User: The site on this cystatin domain-containing protein from Tetranychus urticae mixes greasy and polar side chains across its strands and proline-rich loops. How can a 72-residue minibinder cover such a surface and make up for the water it displaces?

Target: MQFFMLTVCLFGTVFAKSPSTEWTPLPVDDPTVIKLAKQAVADVNSQEKFTYNKLIVITEAKSVVDDGVTYMLKMIIQKTYCPLSKPYHDDCEINQGLPGSTCIVDAHKPVGSEEIKIGRLQCDEIPQPPS

Starting binder: NKIEKLKKILKEFSSKYKYILWYFLYILERISEKDEEASESDVNKIARILILLAEVFNDPELKEKIEEILSQ

Predicted complex (target, then binder):
């Protein structure tokens, strides 16, 4: 009797906690979110011609369970003065005379994998201020 | 009014951080035009993002001014 009720409560709780495809917000300081953002910035930099971009801020992070975990990030990056001819370093000075970019990252971490695979990475330049 | 104080701070620092603070200023203008209740929650969220940005820029004056907004 008592044994059966405890089992039902545990299963019922799991069931109620996981409706089909609901996105869950993540803290922007979550280690996995930061790792994904840095991986995305490295991918952006692999396409650059002159100077590195630096991660400025992650503005939104969320995940959903979908045969593993699917992530969505929104972040801001900005170009630095550091030339691509030299290795990147975290103390690169931000070039405030250039616009930043807003980026959307979609990624997936398969069940049982430590690696996150970026599917979509789209960055758009921040428009110039008026006048 | 919290949103107007934040806009004033962003205008003050916009010559130093030319594009990125103007971007947030445009976001705040749109919030001001749409919905007052949702705008306070969104304003607090934007202020927290700007604090993180001020840390990346190593600008304690900007950070401190924005933190003052959140304490009200």
């Amino acid at each position: 009797m008592q044994f059966f009720m405890l089992t039902v409560c545990l299963f019922g709780t799991v069931f109620a906690k996981s409706p089909s495809t609901e996105w869950t917000p993540l803290p922007v300081d979550d280690p996995t979110v930061i790792k994904l953002a840095k991986q995305a910035v490295a991918d952006v930099n692999s396409q650059e011609k002159f100077t590195y971009n630096k991660l400025i801020v992650i503005t939104e992070a969320k995940s959903v369970v979908d045969d593993g975990v699917t992530y969505m990030l929104k972040m801001i990056i900005q170009k630095t003065y550091c030339p691509l001819s030299k290795p990147y370093h975290d103390d690169c000075e931000i070039n405030q005379g250039l616009p930043g970019s807003t980026c959307i990252v979609d990624a997936h971490k398969p069940v049982g994998s430590e690696e996150i695979k970026i599917g979509r990475l789209q960055c758009d330049e921040i428009p110039q201020p008026p006048s | 009014n919290k949103i107007e104080k934040l806009k004033k701070i962003l205008k003050e620092f916009s010559s130093k951080y030319k594009y990125i603070l103007w971007y947030f200023l445009y976001i705040l203008e749109r919030i001001s035009e749409k919905d007052e209740e949702a705008s306070e929650s969104d304003v607090n969220k934007i202020a927290r993002i700007l604090i993180l940005l001020a840390e990346v820029f190593n600008d304690p004056e900007l950070k401190e001014k924005i933190e003052e907004i959140l304490s009200q």

Model: At the start, the binder's second helix lies against the target's strands and loops, while its third helix mainly meets target Ile56, Val57 and Thr59. All structures and binding effects discussed here are computed, not measured. Each step makes one or more substitutions in the working design, the best one so far, and is judged against it.

User: What does I20S do?

Model: I20S is predicted to be strongly deleterious. Binder Ile20, in the second helix, rests against target Ile76, and the serine variant cannot be placed reliably on the target. A small hydroxyl side chain is probably a poor substitute for hydrocarbon here. Isoleucine stays.

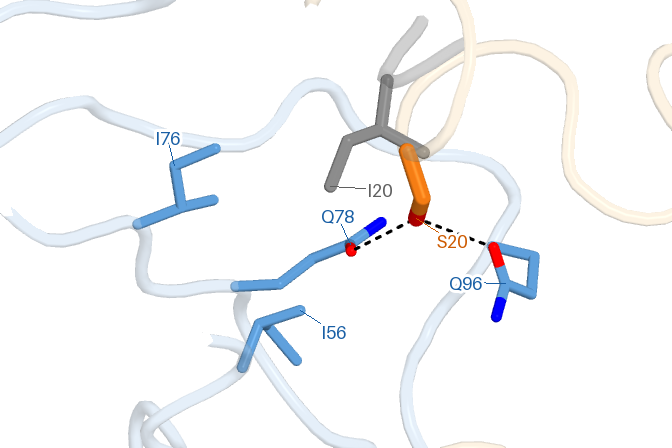
I20S near target Ile56, Ile76, Gln78 and Gln96, with the old side chain gray, the new one orange and target residues blue. Throughout, dashed lines are the polar contacts of just the one model drawn; the text goes by what most predictions agree on, which may be fewer bonds.

User: What about F57K?

Model: F57K is predicted to diminish binding sharply and is dropped. Binder Phe57, in the third helix, covers target Ile56 and Ile94. With lysine, no dependable complex emerges, plausibly because a flexible, charged chain cannot shield those isoleucines as a ring does.

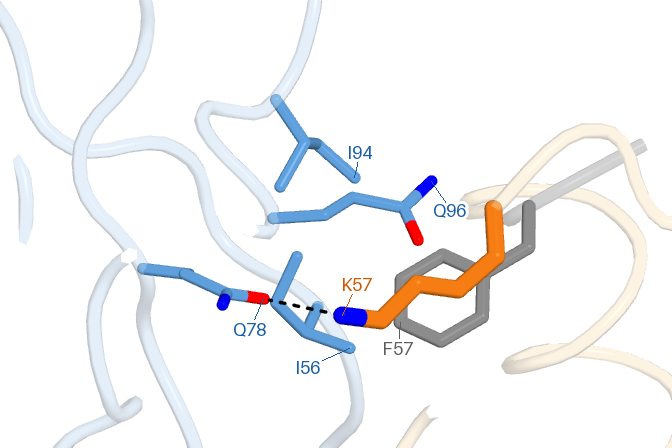
F57K beside target Ile56, Gln78, Ile94 and Gln96.

User: And Y19F+V56F?

Model: Y19F+V56F is a much poorer predicted binder. Binder Tyr19 lies along target loop residues Leu98, Pro99, Gln128 and Pro129, while binder Val56 meets target Ile56. The variant's placement is uncertain. The missing hydroxyl, the added bulk at 56, or both could be responsible, and neither substitution is kept.

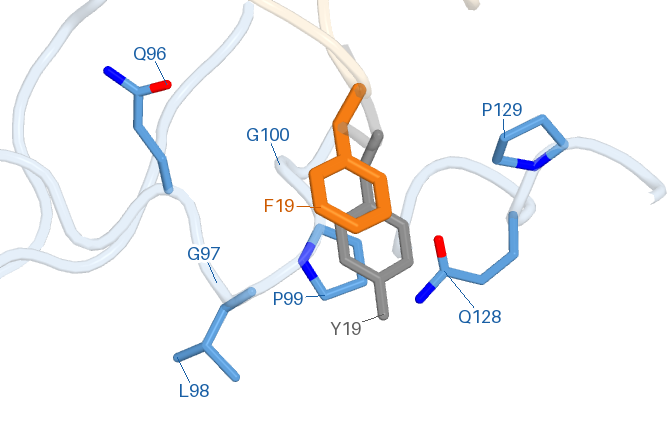
Y19F among target loop residues including Leu98, Pro99, Gln128 and Pro129.

User: How does I49G+L52V fare?

Model: I49G+L52V is predicted to bind far worse and is discarded. In the binder's third helix, Ile49 sits against target Val57 and Thr59, and Leu52 grazes target Val28 and Val57. The variant has no trustworthy bound arrangement. Both substitutions remove hydrocarbon and may weaken the helix, but their effects are not separated.

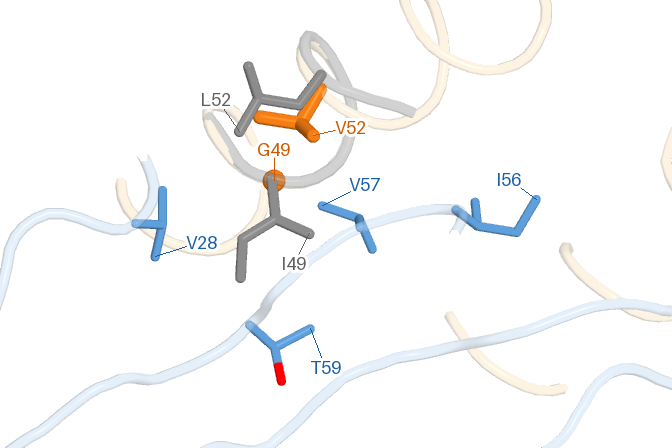
I49G+L52V laid onto the earlier design's pose, near target Val28, Ile56, Val57 and Thr59.

User: What happens with Y17L+Y23F?

Model: Y17L+Y23F is predicted to be highly deleterious, so both tyrosines stay. Binder Tyr17 reaches from a loop to target Gln96, and binder Tyr23 contacts target Ile76, Thr102 and Ile126. How the variant would sit is unclear. Losing the ring at 17 or either hydroxyl might matter beside these partly polar neighbors.

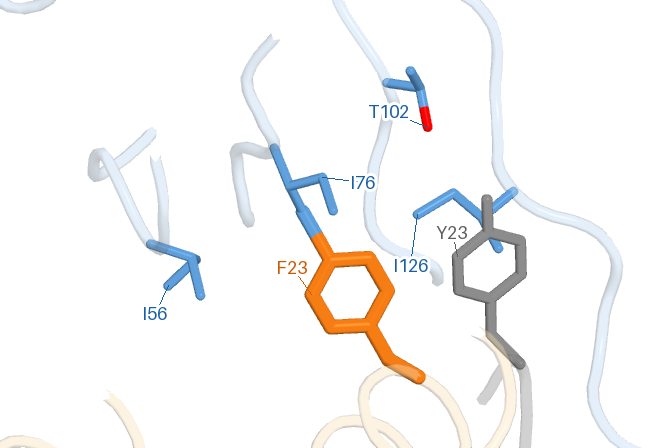
Y23F with target Ile56, Ile76, Thr102 and Ile126.

User: What is the effect of K18H?

Model: K18H is predicted to diminish binding greatly and is not adopted. Binder Lys18, at the beginning of the second helix, only brushes target Pro129, yet histidine leaves the complex without a reliable model. So light a contact does not explain the loss.

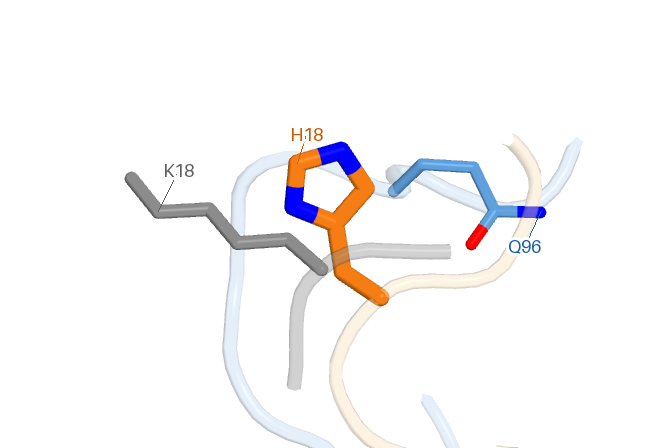
K18H near target Gln96.

User: And Y26M?

Model: Y26M is predicted to be beneficial and enters the working design. Neither tyrosine nor methionine at this second-helix position keeps a consistent contact with the target, so the contacts offer no explanation. An effect on the binder's own packing is possible.

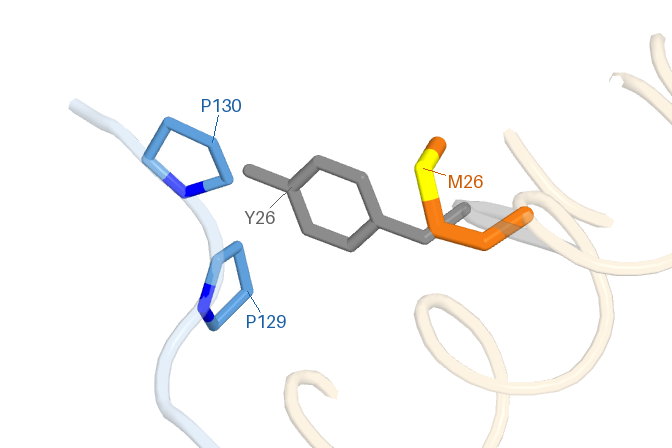
Y26M with target Pro129 and Pro130.

User: What does I49M do?

Model: I49M is predicted to bind worse, so binder Ile49 remains. Methionine meets the same target residues, Val57 and Thr59. Its flexible, unbranched chain may fit them less snugly or cost more to hold still.

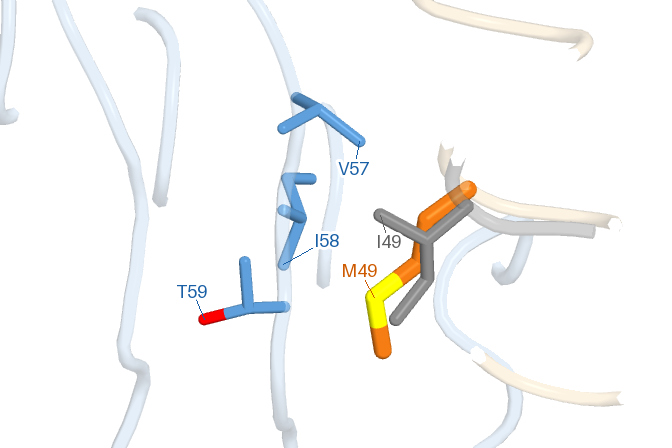
I49M beside target Val57, Ile58 and Thr59.

User: How about K18P?

Model: K18P is predicted to boost binding and is carried forward with Y26M. Going into this step, binder Lys18 rests against target Pro129, whereas proline only skims target Gln96 and Pro129. Proline is often accommodated in a helix's first turn, so the benefit may come from a more restricted backbone next to binder Tyr17 and Tyr19.

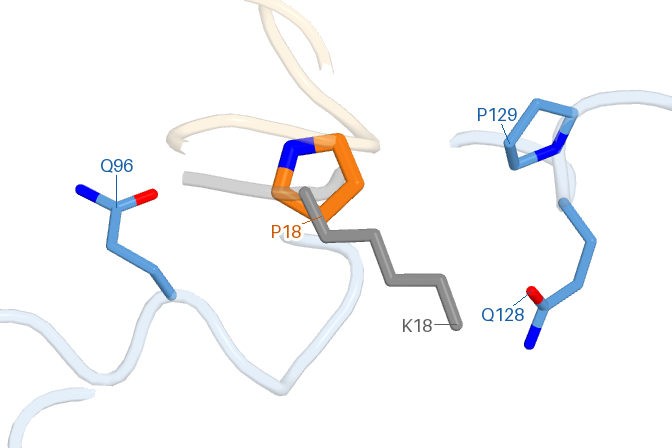
K18P near target Gln96, Gln128 and Pro129.

User: What comes of L53A+N58K?

Model: L53A+N58K is a better predicted binder and becomes the working design. Binder Leu53 presses on target Ile56, while alanine lightly touches target Ile56 and Val57. In a binder loop, Asn58 has no lasting contact, and lysine just reaches target Asp91.

Elsewhere, binder Leu52 settles onto target Val57, binder Ile20 leaves target Ile56 and Ile76, and binder Phe57 leaves target Gln96. The smaller alanine may let the third helix reseat, and lysine may attract the aspartate, but neither can be credited alone.

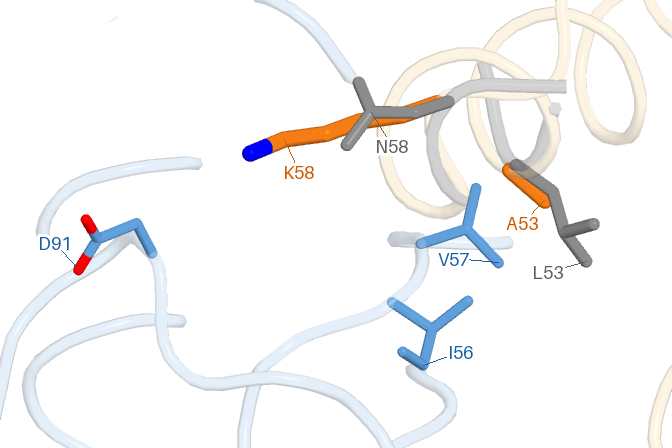
L53A+N58K with target Ile56, Val57 and Asp91.

User: What about A53Q?

Model: A53Q is predicted to be strongly deleterious, and alanine is retained. Glutamine makes fuller contact with target Ile56, but binder Leu52 loses its hold on target Val57. That contact is also missing with leucine at 53, suggesting that larger side chains prop the helix away. Glutamine may also pay for setting a polar amide against hydrocarbon.

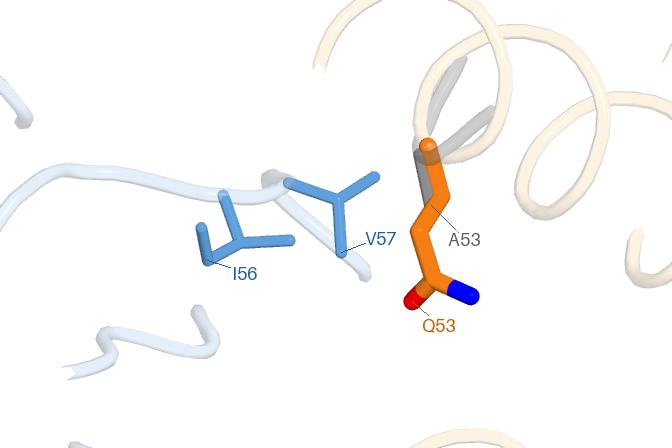
A53Q beside target Ile56 and Val57.

User: How does W22Q+I49L compare?

Model: W22Q+I49L is predicted to be neutral, leaving the working design unchanged. Binder Trp22 spans target Pro129 and Pro130, while glutamine keeps only Pro129. Leucine at binder position 49 preserves the contacts with target Val57 and Thr59. This step alone cannot tell whether both are harmless or their effects cancel.

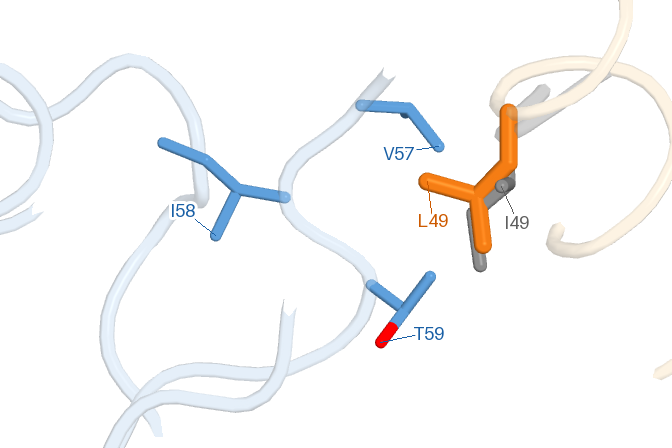
I49L with target Val57, Ile58 and Thr59.

User: And P18W+F24L?

Model: P18W+F24L is predicted to bind much worse and is set aside. Tryptophan leans on target Pro129, which proline only grazes. Binder Phe24 sits firmly against target Ile76, whereas leucine scarcely reaches target Thr59 and Ile76.

Binder Ile20 regains target Ile56 and Ile76, and binder Val56 meets target Lys54, but binder Leu52 loses target Val57. The new contacts apparently do not compensate for losing proline's rigidity, phenylalanine's reach, or both.

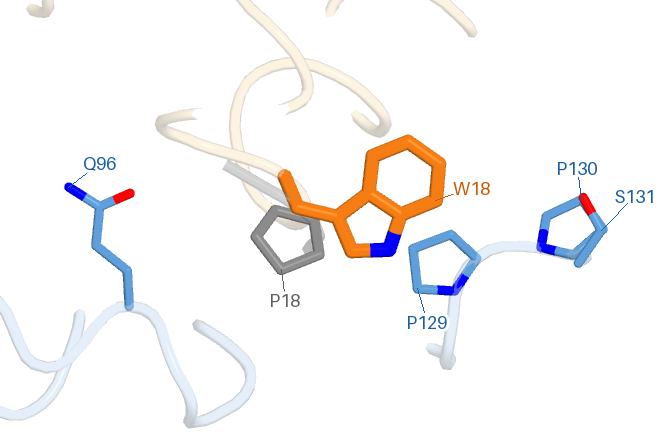
P18W near target Gln96, Pro129, Pro130 and Ser131.

User: What does Y19L+K45T do?

Model: Y19L+K45T is predicted to diminish binding severely and is not kept. Binder Tyr19's close fit against the target loops gives way to glancing contacts with target Gln78, Leu98, Pro99, Gly100 and Pro127. In the third helix, threonine loses binder Lys45's faint contact with target Thr59.

Binder Ile20 also shifts from target Gln78 to Ile76, and binder Leu52 comes off target Val57. Losing the broad ring is a plausible cause, though K45T may contribute.

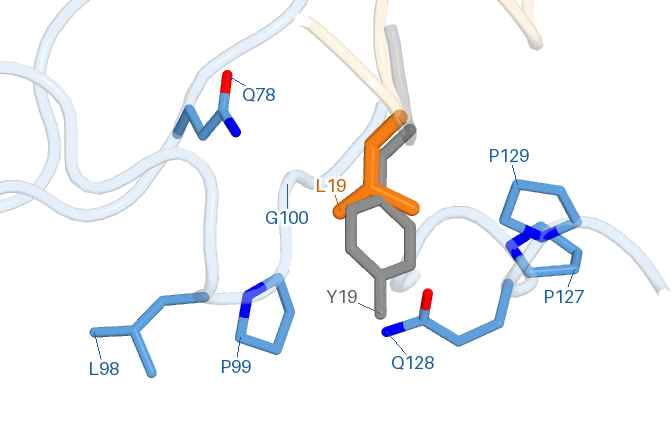
Y19L among target residues including Gln78, Leu98, Pro99, Gly100 and Pro127.

User: What about I49L alone?

Model: I49L is predicted to leave binding about the same, so isoleucine stays. Leucine still covers target Val57 and Thr59, and binder Val56 picks up target Lys54. Given methionine's poorer result, this position seems to prefer a branched hydrocarbon, with either branching pattern acceptable.

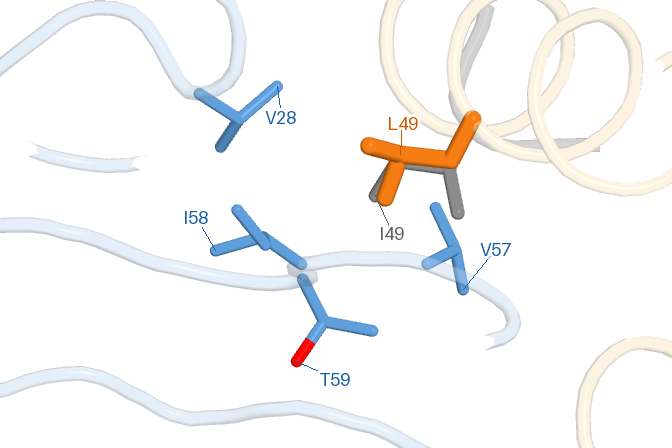
I49L beside target Val28, Val57, Ile58 and Thr59.

User: And W22Q alone?

Model: W22Q is predicted to be neutral and is not carried forward. Glutamine again holds target Pro129 and gives up Pro130, which suggests that tryptophan's extra reach adds little.

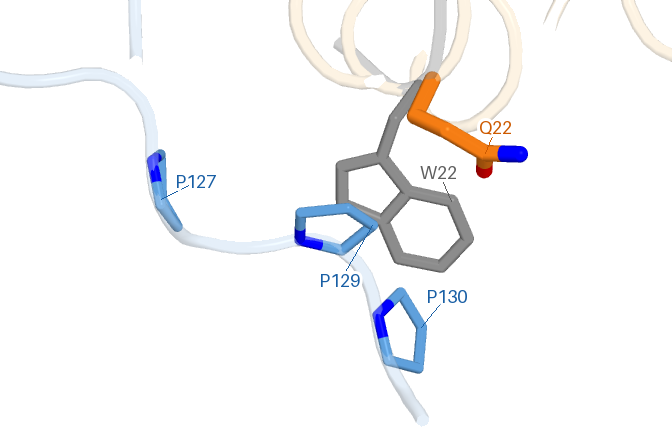
W22Q with target Pro127, Pro129 and Pro130.

User: How does A47I fare?

Model: A47I is predicted to bind about as well, and alanine remains. Neither side chain at this third-helix position steadily touches the target, consistent with the added hydrocarbon making little difference.

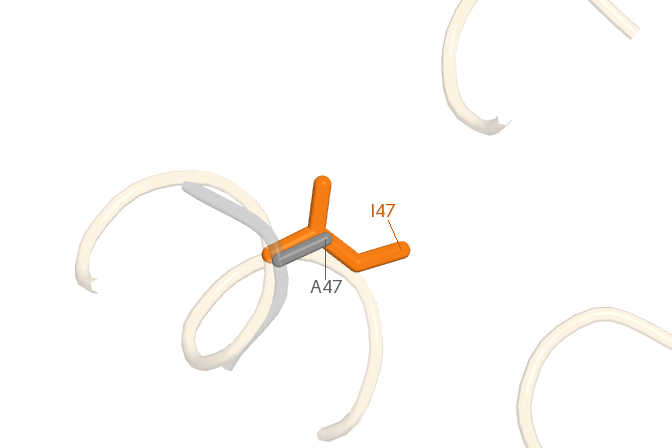
A47I, with no target residue close enough to be drawn.

User: What happens with Y19G?

Model: Y19G is a poorer predicted binder, so tyrosine stays. Close contact with target Leu98, Pro99, Gln128 and Pro129 is replaced by light touches on target Ile126, Pro127 and Pro129. Binder Ile20 moves from target Gln78 to Ile76. This substitution isolates position 19 and suggests that its side chain matters, although glycine may also loosen the helix.

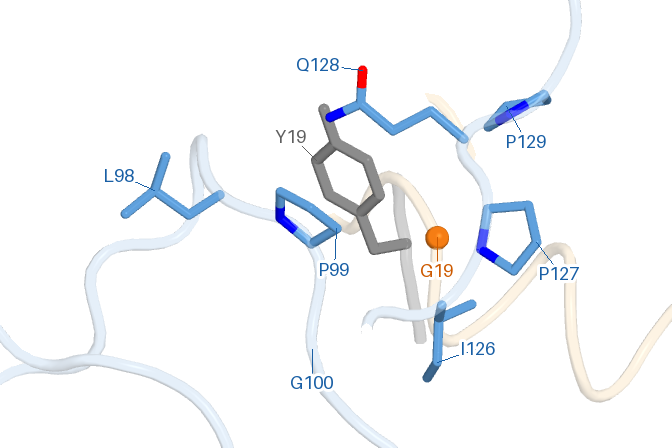
Y19G among target residues including Leu98, Pro99, Ile126, Pro127 and Pro129.

User: Which design is best overall?

Model: The design carrying K18P+Y26M+L53A+N58K is predicted to bind far better than the start, and its interface is modelled with confidence.

Final binder: NKIEKLKKILKEFSSKYPYILWYFLMILERISEKDEEASESDVNKIARILILAAEVFKDPELKEKIEEILSQ

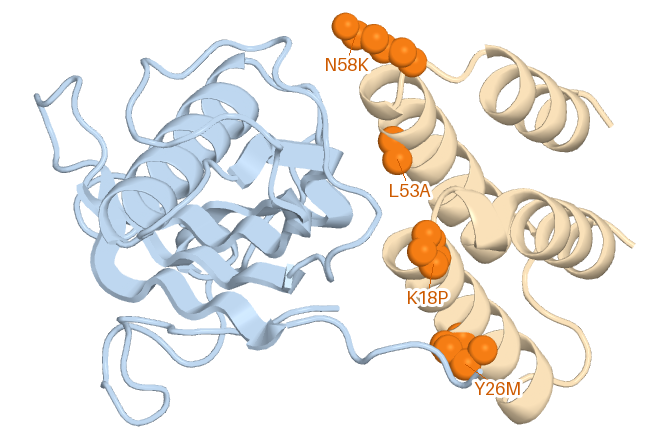
The whole final complex, with the target pale blue, the binder pale orange and side chains that differ from the start as orange spheres.

User: What does this target want from a binder?

Model: The predictions favor nonpolar cover for the target's strands. In the binder's third helix, that means isoleucine or leucine at 49 over target Val57 and Thr59, Leu52 on target Val57, Val56 on target Ile56, and Phe57 across target Ile56 and Ile94. A small residue at 53 appears to suit this arrangement, though its predicted benefit comes paired with Lys58.

In and beside the second helix, they favor isoleucine at 20 against target Gln78, flanked by aromatic rings: Tyr17 on target Gln96, Tyr19 between the target loops bearing Pro99 and Pro129, and Tyr23 and Phe24 on target Ile76. The evidence for binder positions 17, 23, 24, 52 and 56 comes only from paired substitutions. Binder Pro18 and Met26 are favored despite little or no target contact, while 22 tolerates glutamine and 47 isoleucine.

The predictions argue against serine at binder position 20, glutamine at 53 and lysine at 57, all of which put polar groups in place of hydrocarbon. They also disfavor histidine at 18, methionine at 49 and stripping the side chain from Tyr19.